# Interface mutations in an antibody Fv against a translation elongation factor-like protein

## Starting design

The starting design is an antibody Fv that sits across strands and loops of a translation elongation factor-like protein, possibly a single domain of it.

Target sequence: MPQLEKVGEVTHYYTRIGVAVVRVTAPLRVGDRIAIKGHTTSFEQTVESMQIEHEAIEEAKPGDLIGLKVVDRVREGDIVYKVVE

Starting Fv: VH: EVQLLESGGGLVQPGGSLRLSCAASGFTIRRYIMAWVRQAPGKGLEWVSLLLAKDGSMYYADSVKGRFTISRDNSKNTLFLQMNRLRVEDTAVYFCVRLMLGGGWYFELWGRGTLVTVSS VL: DIQMTQSPSTLSASVGDRVTMTCRASQTISSYLAWYQQKPGKAPKLLIYQASTLQSGIPSRFSGSGSGTEFTLTISSLQPDDVATYYCQQVYDLFTFGLGTKVEIK

Structure prediction before any mutation:
Amino acid sequence: MPQLEKVGEVTHYYTRIGVAVVRVTAPLRVGDRIAIKGHTTSFEQTVESMQIEHEAIEEAKPGDLIGLKVVDRVREGDIVYKVVE
Amino acid sequence: EVQLLESGGGLVQPGGSLRLSCAASGFTIRRYIMAWVRQAPGKGLEWVSLLLAKDGSMYYADSVKGRFTISRDNSKNTLFLQMNRLRVEDTAVYFCVRLMLGGGWYFELWGRGTLVTVSS
Amino acid sequence: DIQMTQSPSTLSASVGDRVTMTCRASQTISSYLAWYQQKPGKAPKLLIYQASTLQSGIPSRFSGSGSGTEFTLTISSLQPDDVATYYCQQVYDLFTFGLGTKVEIK
Repeated sequence: MPQLEKVGEVTHYYTRIGVAVVRVTAPLRVGDRIAIKGHTTSFEQTVESMQIEHEAIEEAKPGDLIGLKVVDRVREGDIVYKVVE
Repeated sequence: EVQLLESGGGLVQPGGSLRLSCAASGFTIRRYIMAWVRQAPGKGLEWVSLLLAKDGSMYYADSVKGRFTISRDNSKNTLFLQMNRLRVEDTAVYFCVRLMLGGGWYFELWGRGTLVTVSS
Repeated sequence: DIQMTQSPSTLSASVGDRVTMTCRASQTISSYLAWYQQKPGKAPKLLIYQASTLQSGIPSRFSGSGSGTEFTLTISSLQPDDVATYYCQQVYDLFTFGLGTKVEIK
């Protein structure tokens, strides 16, 4: 079974553009495999892009607030996990 | 030295077309979420279109959907708004805007605007 | 869509006055609200985002407060340079602007 490391929590979701706002709690990079899980949420994806403040970034650090493009619906409070082996 | 400069506005008849340009300097446009916002003379502000960073997904207000197309040319660091089948109610100053994330997405950097007048 | 209602439509005050204007949302928007200043013939300028965070380079006499459905922009001591129209904007579900409060010096 893949191991999951918590890397963030969803604080807001823009349904019409598919972008989640995530508070990052551990390092996260473009290209990482992630799982997003909550009461009604469970899916995996690869991180395609992230943005902090006013520009795109390749790596997010603990404490960052980022915009994350997501492939399915998420809700405030959903947890973002990095999929590790 | 970070700035946005719109061009391409002018007078056009109903049913006509115009293409607006927005040249960005001091930053790489592909890395940001970009938008167009308009303001009819003497009126308030209306968001028109949004272009996401990198993958370039496009979104439109209902008032312009199917008639306007947002795009960018990364090699020229320029955002575009193609406006087709123009109506009198599209008359406005059109602003190019760079968004920033500050909890939600906010309209941080604005160009000076370009006037589009749709009239017979 | 989320509607934004600003009041008053026009506000007239003296230099040095404390000026307060309000913005109400038709549903909760948490703290996802911005304030903009616009002078005639110019682009809007972001003053405050996330209801209360002052944008870099904006004078500290500007402050924002509120959450949920009711928000306030305050100018602690009105200056001649503050004559403008002020717009609020929700950014909870994409974007909607209020109709503005025009501030004048009497």

Heavy- and light-chain residues carry the prefixes H: and L:, and target residues carry none. Numbering is sequential along each chain. All structures and binding effects here are model predictions, and experiments might show otherwise.

CDR-H3 lies on the target's strands, with H:Leu101 against Val21 and Ile66, and H:Trp105 against Tyr14 and Val19. CDR-H1 meets the loop from His54 to Ala56, while CDR-H2 reaches Ile17, Glu58 and Lys69. The light chain follows the stretch from Thr11 to Ile17.

Each design is made from and compared with the reference, the best design so far.

## H:Ile33 to Pro

This mutation is predicted to be strongly deleterious. H:Ile33 only grazes Gln51, and the mutant cannot be placed reliably on the target. So slight a contact does not explain the loss, but proline restricts the backbone and lacks an amide hydrogen, so it may distort CDR-H1.

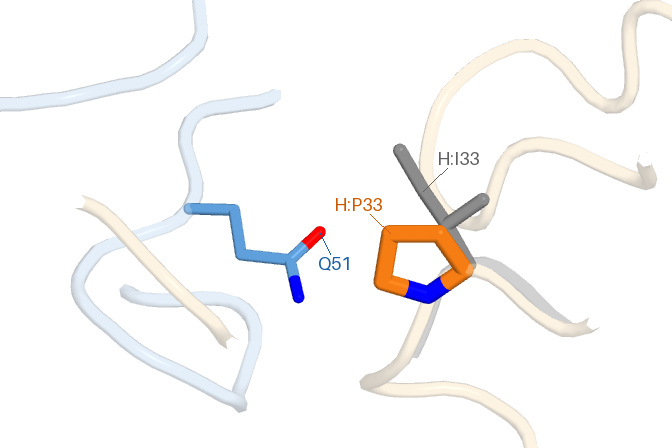
H:Ile33 to Pro near Gln51, overlaid on the reference pose, with the old side chain gray, the new one orange and target residues blue. These views use one predicted model apiece and draw its polar contacts as dashes; only those that persist from model to model count as bonds in the text.

## H:Tyr59 to Val

Predicted affinity is lower. In CDR-H2, H:Tyr59 rests against Arg16 and Ile17 and hydrogen-bonds to the Ile17 backbone, whereas valine keeps only the packing with Ile17. Nearby, L:Asp93 loses its backbone hydrogen bond to Arg16, and L:Leu94 leaves Ile17. Tyrosine's reach and hydroxyl probably help both chains hold this target loop.

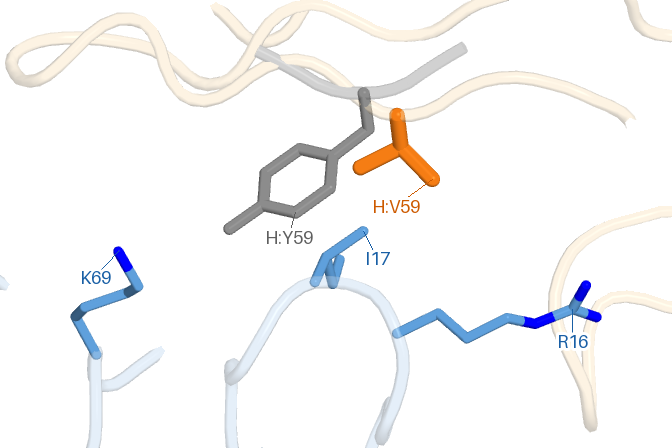
H:Tyr59 to Val, with target Arg16, Ile17 and Lys69.

## H:Asp55 to Asn and L:Leu94 to Ala

The double mutant is expected to be a much weaker binder. In the reference, H:Asp55 forms a salt bridge with Lys69, and L:Leu94 packs against Arg16 and Ile17. Asparagine removes the charge, alanine removes most of the nonpolar surface, and no dependable binding mode emerges. Either change, or both, could be responsible.

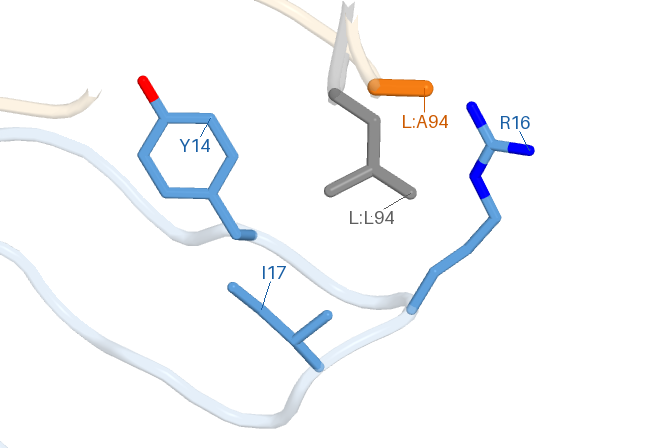
L:Leu94 to Ala, overlaid on the reference pose, with target Tyr14, Arg16 and Ile17.

## L:Val91 to Ile

Predicted binding is improved, and this design becomes the reference. Both residues hydrogen-bond to Tyr14 through their CDR-L3 backbone, and a distant hydrogen bond from H:Tyr32 to Glu55 is lost. These contacts do not account for the gain. Isoleucine may fill the local space better while keeping valine's β-branched shape.

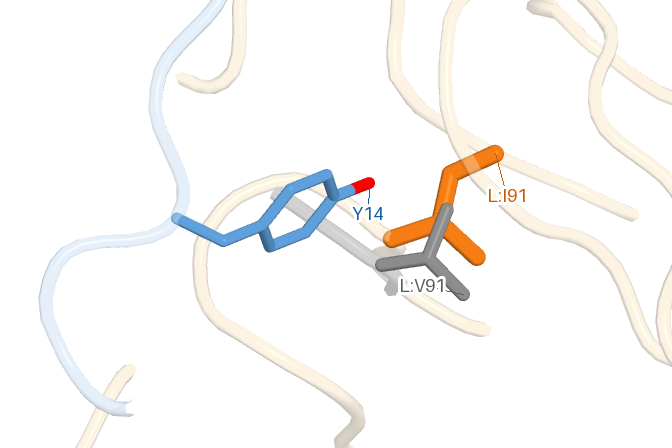
L:Val91 to Ile beside target Tyr14.

## H:Arg31 to Lys

The mutation is predicted to destabilize the complex greatly. In the current reference, H:Arg31 lies against Glu55 and Ala56, forming a salt bridge with the former and a backbone hydrogen bond with the latter. Lysine keeps the charge, yet the mutant's placement is uncertain. Its shorter side chain may fit poorly among the present CDR-H1 neighbors.

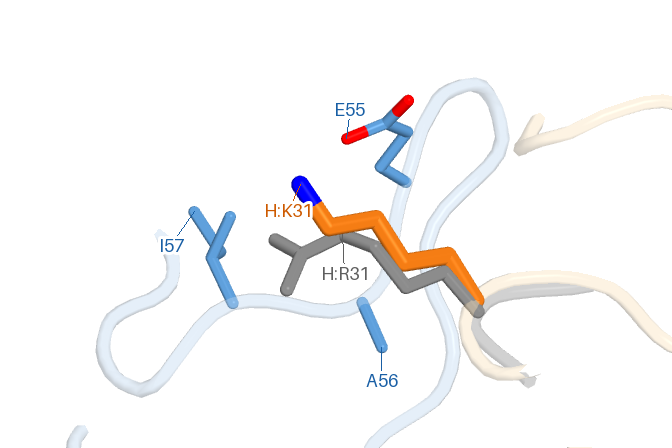
H:Arg31 to Lys, overlaid on the reference pose, with target Glu55, Ala56 and Ile57.

## H:Tyr32 to Asn and L:Ile91 to Leu

Together these mutations give a much lower predicted affinity. H:Tyr32 packs against His54 and Glu55 and hydrogen-bonds to the His54 backbone, whereas asparagine only brushes those residues. L:Leu91 keeps the backbone bond to Tyr14, but L:Asp93 loses its own to Arg16. New contacts, including H:Arg98 with His54, evidently do not compensate. This design cannot separate the effects of the two mutations.

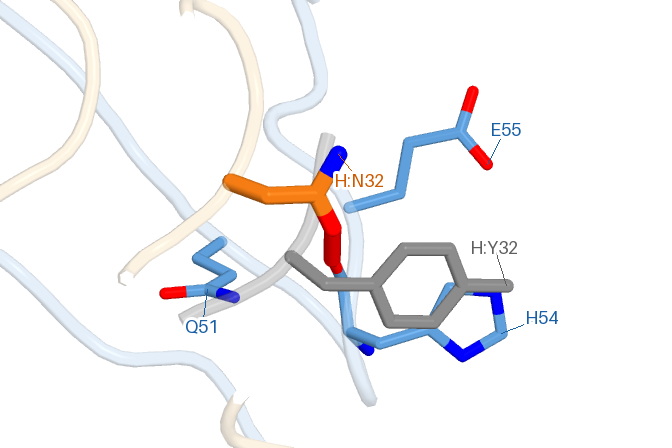
H:Tyr32 to Asn, with target Gln51, His54 and Glu55.

## H:Leu101 to Glu

Predicted binding is sharply reduced. H:Leu101 in CDR-H3 sits on a hydrophobic patch formed by Val21, Leu65 and Ile66, and with glutamate the model finds no convincing complex. Burying a carboxylate on this patch, close to the acidic Glu53, is probably costly.

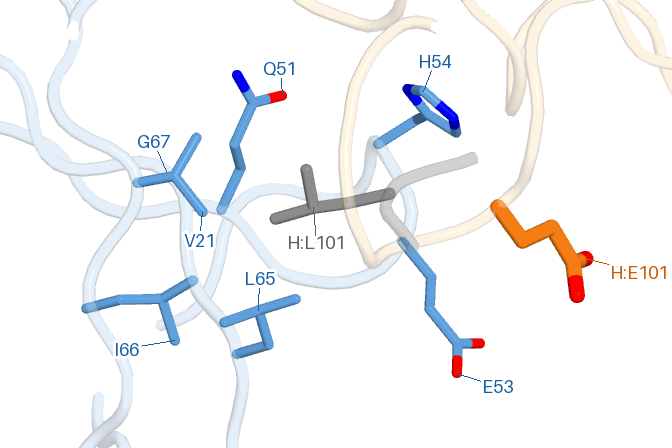
H:Leu101 to Glu, with target Val21, Glu53, Leu65, Ile66 and neighboring residues.

## H:Arg31 to Lys and H:Tyr32 to Ala

This pair is predicted to be beneficial and is carried into the new reference. H:Lys31 keeps the backbone bond to Ala56 but lacks arginine's salt bridge, and H:Ala32 has only a marginal contact with His54. CDR-H3 gains contacts instead: H:Arg98 packs against His54, and H:Leu101 forms a backbone hydrogen bond with Glu53.

Since the lysine alone is strongly deleterious in the predictions, alanine is what reverses the outcome in this background, perhaps by giving the loops room to settle. The same CDR-H3 contacts appear in the H:Asn32 design, so they cannot be the whole explanation.

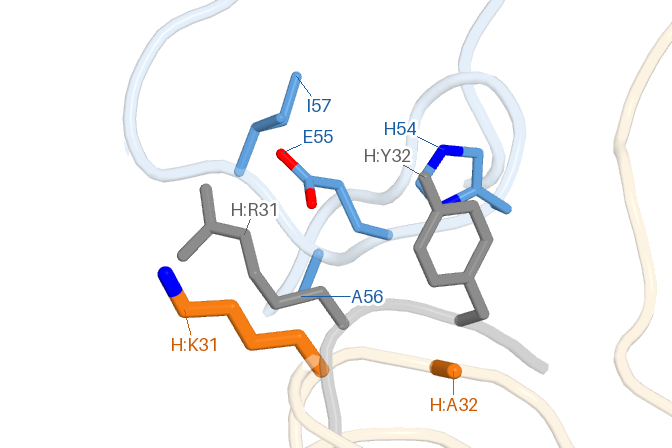
H:Arg31 to Lys and H:Tyr32 to Ala, with target His54, Glu55, Ala56 and Ile57.

## H:Ala32 to Gln

A much weaker binder is expected. Unlike alanine, glutamine packs against His54 and hydrogen-bonds to its backbone. H:Lys31 also gains a backbone bond to Gln51, while H:Lys54 loses contact with Ala56. The added bonds do not explain the outcome, although it fits the idea that position 32 needs to be small when it follows H:Lys31.

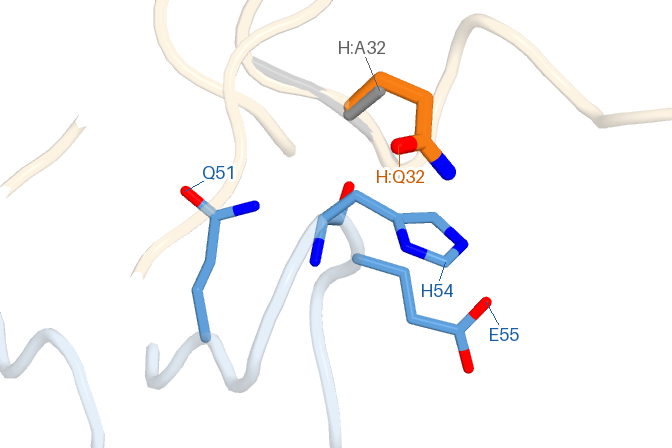
H:Ala32 to Gln, with target Gln51, His54 and Glu55.

## H:Leu52 to Thr and H:Tyr59 to Ile

These CDR-H2 mutations are predicted to be highly deleterious. In the reference, H:Leu52 lightly touches Ile17, Val19 and Lys69, while H:Tyr59 packs against Ile17 and bonds to its backbone. The mutant has no well-defined pose. Like valine, isoleucine cannot supply tyrosine's hydrogen bond, but the threonine may also contribute to the loss.

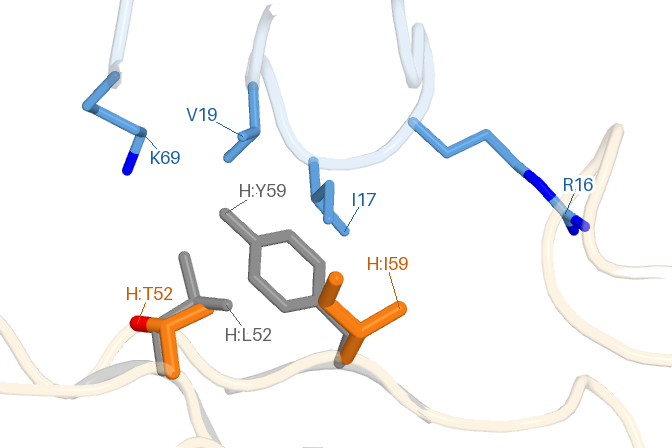
H:Tyr59 to Ile and H:Leu52 to Thr, overlaid on the reference pose, with target Arg16, Ile17, Val19 and Lys69.

## H:Trp105 to Phe

Predicted affinity is higher, so this design becomes the reference. Phenylalanine preserves the packing and backbone hydrogen bond with Tyr14, and trades tryptophan's contacts with Gln51 and Gly67 for one with Val19. The smaller, wholly nonpolar ring may sit more comfortably on these strands. The predicted gain comes despite H:Leu50 leaving Ile17 and H:Ser57 losing its hydrogen bond to Lys69.

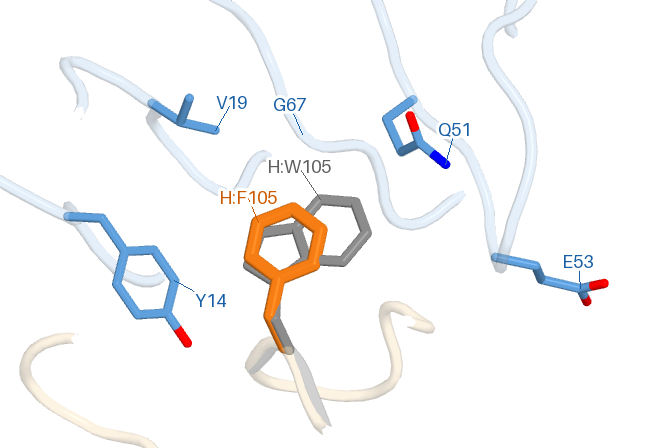
H:Trp105 to Phe, with target Tyr14, Val19, Gln51, Glu53 and Gly67.

## H:Met100 to Leu

The mutation is predicted to destabilize the complex. Both side chains pack against Glu53 and His54, but the neighboring H:Leu101 now loses Leu65, while H:Leu50 regains Ile17. Flexible, unbranched methionine may fit the target loop without pulling the next binder residue off its hydrophobic patch.

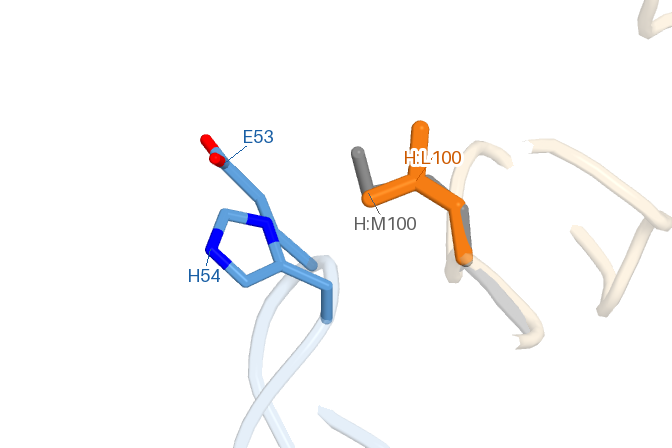
H:Met100 to Leu, with target Glu53 and His54.

## H:Gly102 to Lys and L:Tyr32 to Arg

Predicted binding falls steeply. H:Gly102 just skims Leu65, whereas lysine forms a salt bridge with Glu53. In CDR-L1, arginine keeps tyrosine's bond to the Thr11 backbone and its packing with His12, and adds a hydrogen bond to His12. However, H:Leu101 loses Val21 and Leu65, and L:Asp93 loses its backbone bond to Arg16. These losses plausibly outweigh the new polar contacts, although neither mutation is tested alone.

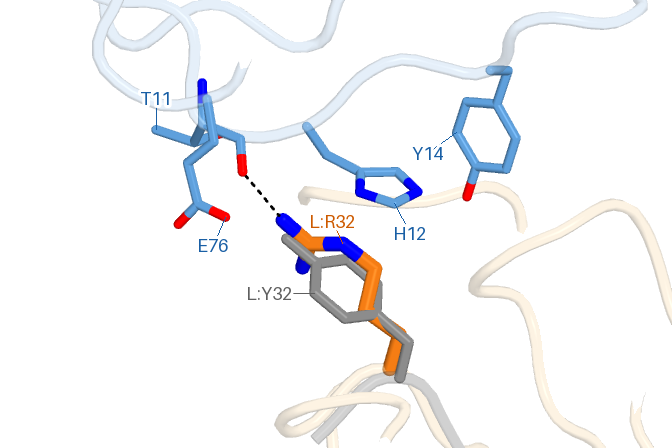
L:Tyr32 to Arg, with target Thr11, His12, Tyr14 and Glu76.

## L:Ile91 to Arg

This design is expected to bind far more weakly. L:Ile91 hydrogen-bonds to Tyr14 through its backbone, which arginine could do in principle, yet no reliable pose is obtained. A long, charged side chain is probably hard to accommodate where CDR-L3 approaches the target so closely.

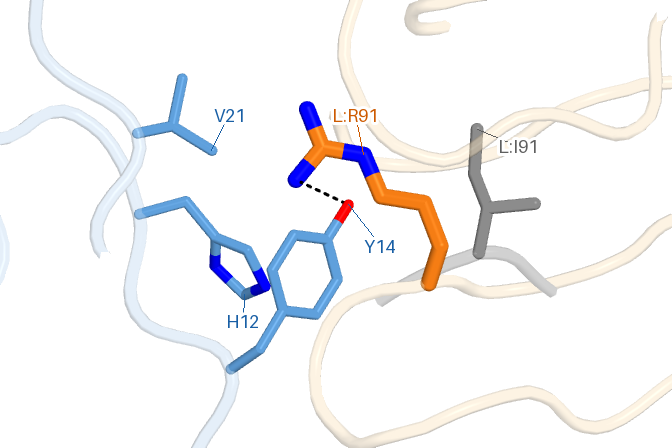
L:Ile91 to Arg, with target His12, Tyr14 and Val21.

## L:Ile91 to Leu

On its own, the leucine is predicted to be deleterious. The backbone bond to Tyr14 persists and H:Ser57 regains its bond to Lys69, but L:Asp93 loses its backbone bond to Arg16, and L:Leu94 leaves Ile17. The L:Asp93 loss also occurs in the earlier design containing L:Leu91. Because leucine and isoleucine are isomers, the branch position probably matters for the shape of CDR-L3.

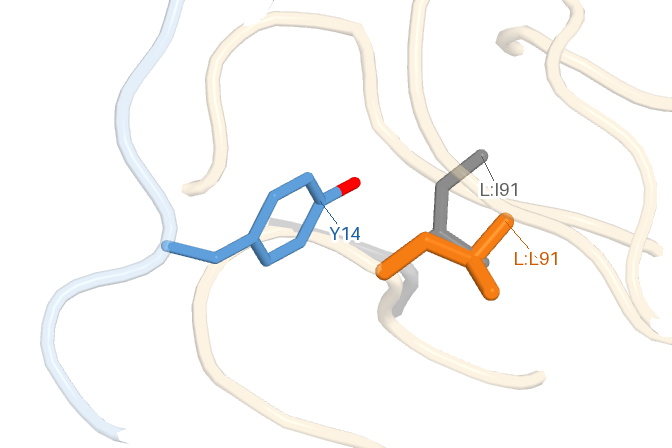
L:Ile91 to Leu beside target Tyr14.

## H:Leu101 to Ile

Predicted affinity is lower. Isoleucine retains Val21, Ile66 and the backbone bond with Glu53, but gives up Leu65 and packs against Gln51, Ile52 and Glu53. The side chain appears to shift toward a more polar edge of the patch. Taken with the glutamate result, this suggests that both hydrophobicity and leucine's shape matter here.

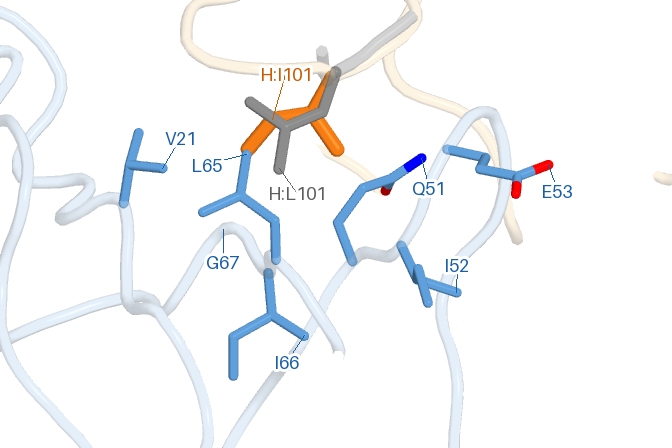
H:Leu101 to Ile, with target Val21, Gln51, Ile52, Glu53, Leu65, Ile66 and Gly67.

## Final design

The best design combines L:Val91 to Ile, H:Arg31 to Lys, H:Tyr32 to Ala and H:Trp105 to Phe. It is expected to be a much stronger binder than the starting Fv, and its modelled interface is well defined.

Final Fv: VH: EVQLLESGGGLVQPGGSLRLSCAASGFTIRKAIMAWVRQAPGKGLEWVSLLLAKDGSMYYADSVKGRFTISRDNSKNTLFLQMNRLRVEDTAVYFCVRLMLGGGFYFELWGRGTLVTVSS VL: DIQMTQSPSTLSASVGDRVTMTCRASQTISSYLAWYQQKPGKAPKLLIYQASTLQSGIPSRFSGSGSGTEFTLTISSLQPDDVATYYCQQIYDLFTFGLGTKVEIK

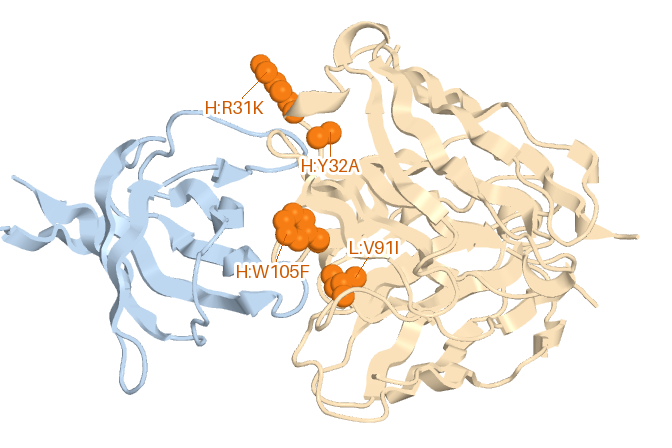
The final complex, with the target pale blue, the binder pale orange and side chains that differ from the start as orange spheres.

## What the target wants from a binder

The predictions favor well-fitted nonpolar side chains on the target's strands: leucine at H:101 over Val21, Leu65 and Ile66, and phenylalanine at H:105 against Tyr14 and Val19. Beside them, methionine at H:100 suits Glu53 and His54.

Along the stretch from Thr11 to Ile17, they favor β-branched isoleucine at L:91 and tyrosine at H:59, whose hydroxyl reaches the Ile17 backbone. The final model also retains packing by L:Tyr32, L:Tyr92 and L:Leu94, and salt bridges from L:Asp93 to Arg16, H:Asp55 to Lys69 and H:Lys54 to Glu58, although their individual contributions are not isolated. Near His54, lysine at H:31 is favored only in combination with the small alanine at H:32.

The predictions disfavor proline at H:33, charge at H:101 or L:91, aliphatic replacements for H:Tyr59, and exchanges of leucine and isoleucine at H:101 or L:91. An added hydrogen bond or salt bridge does not ensure better predicted binding, particularly when H:Leu101 loses hold of its hydrophobic patch.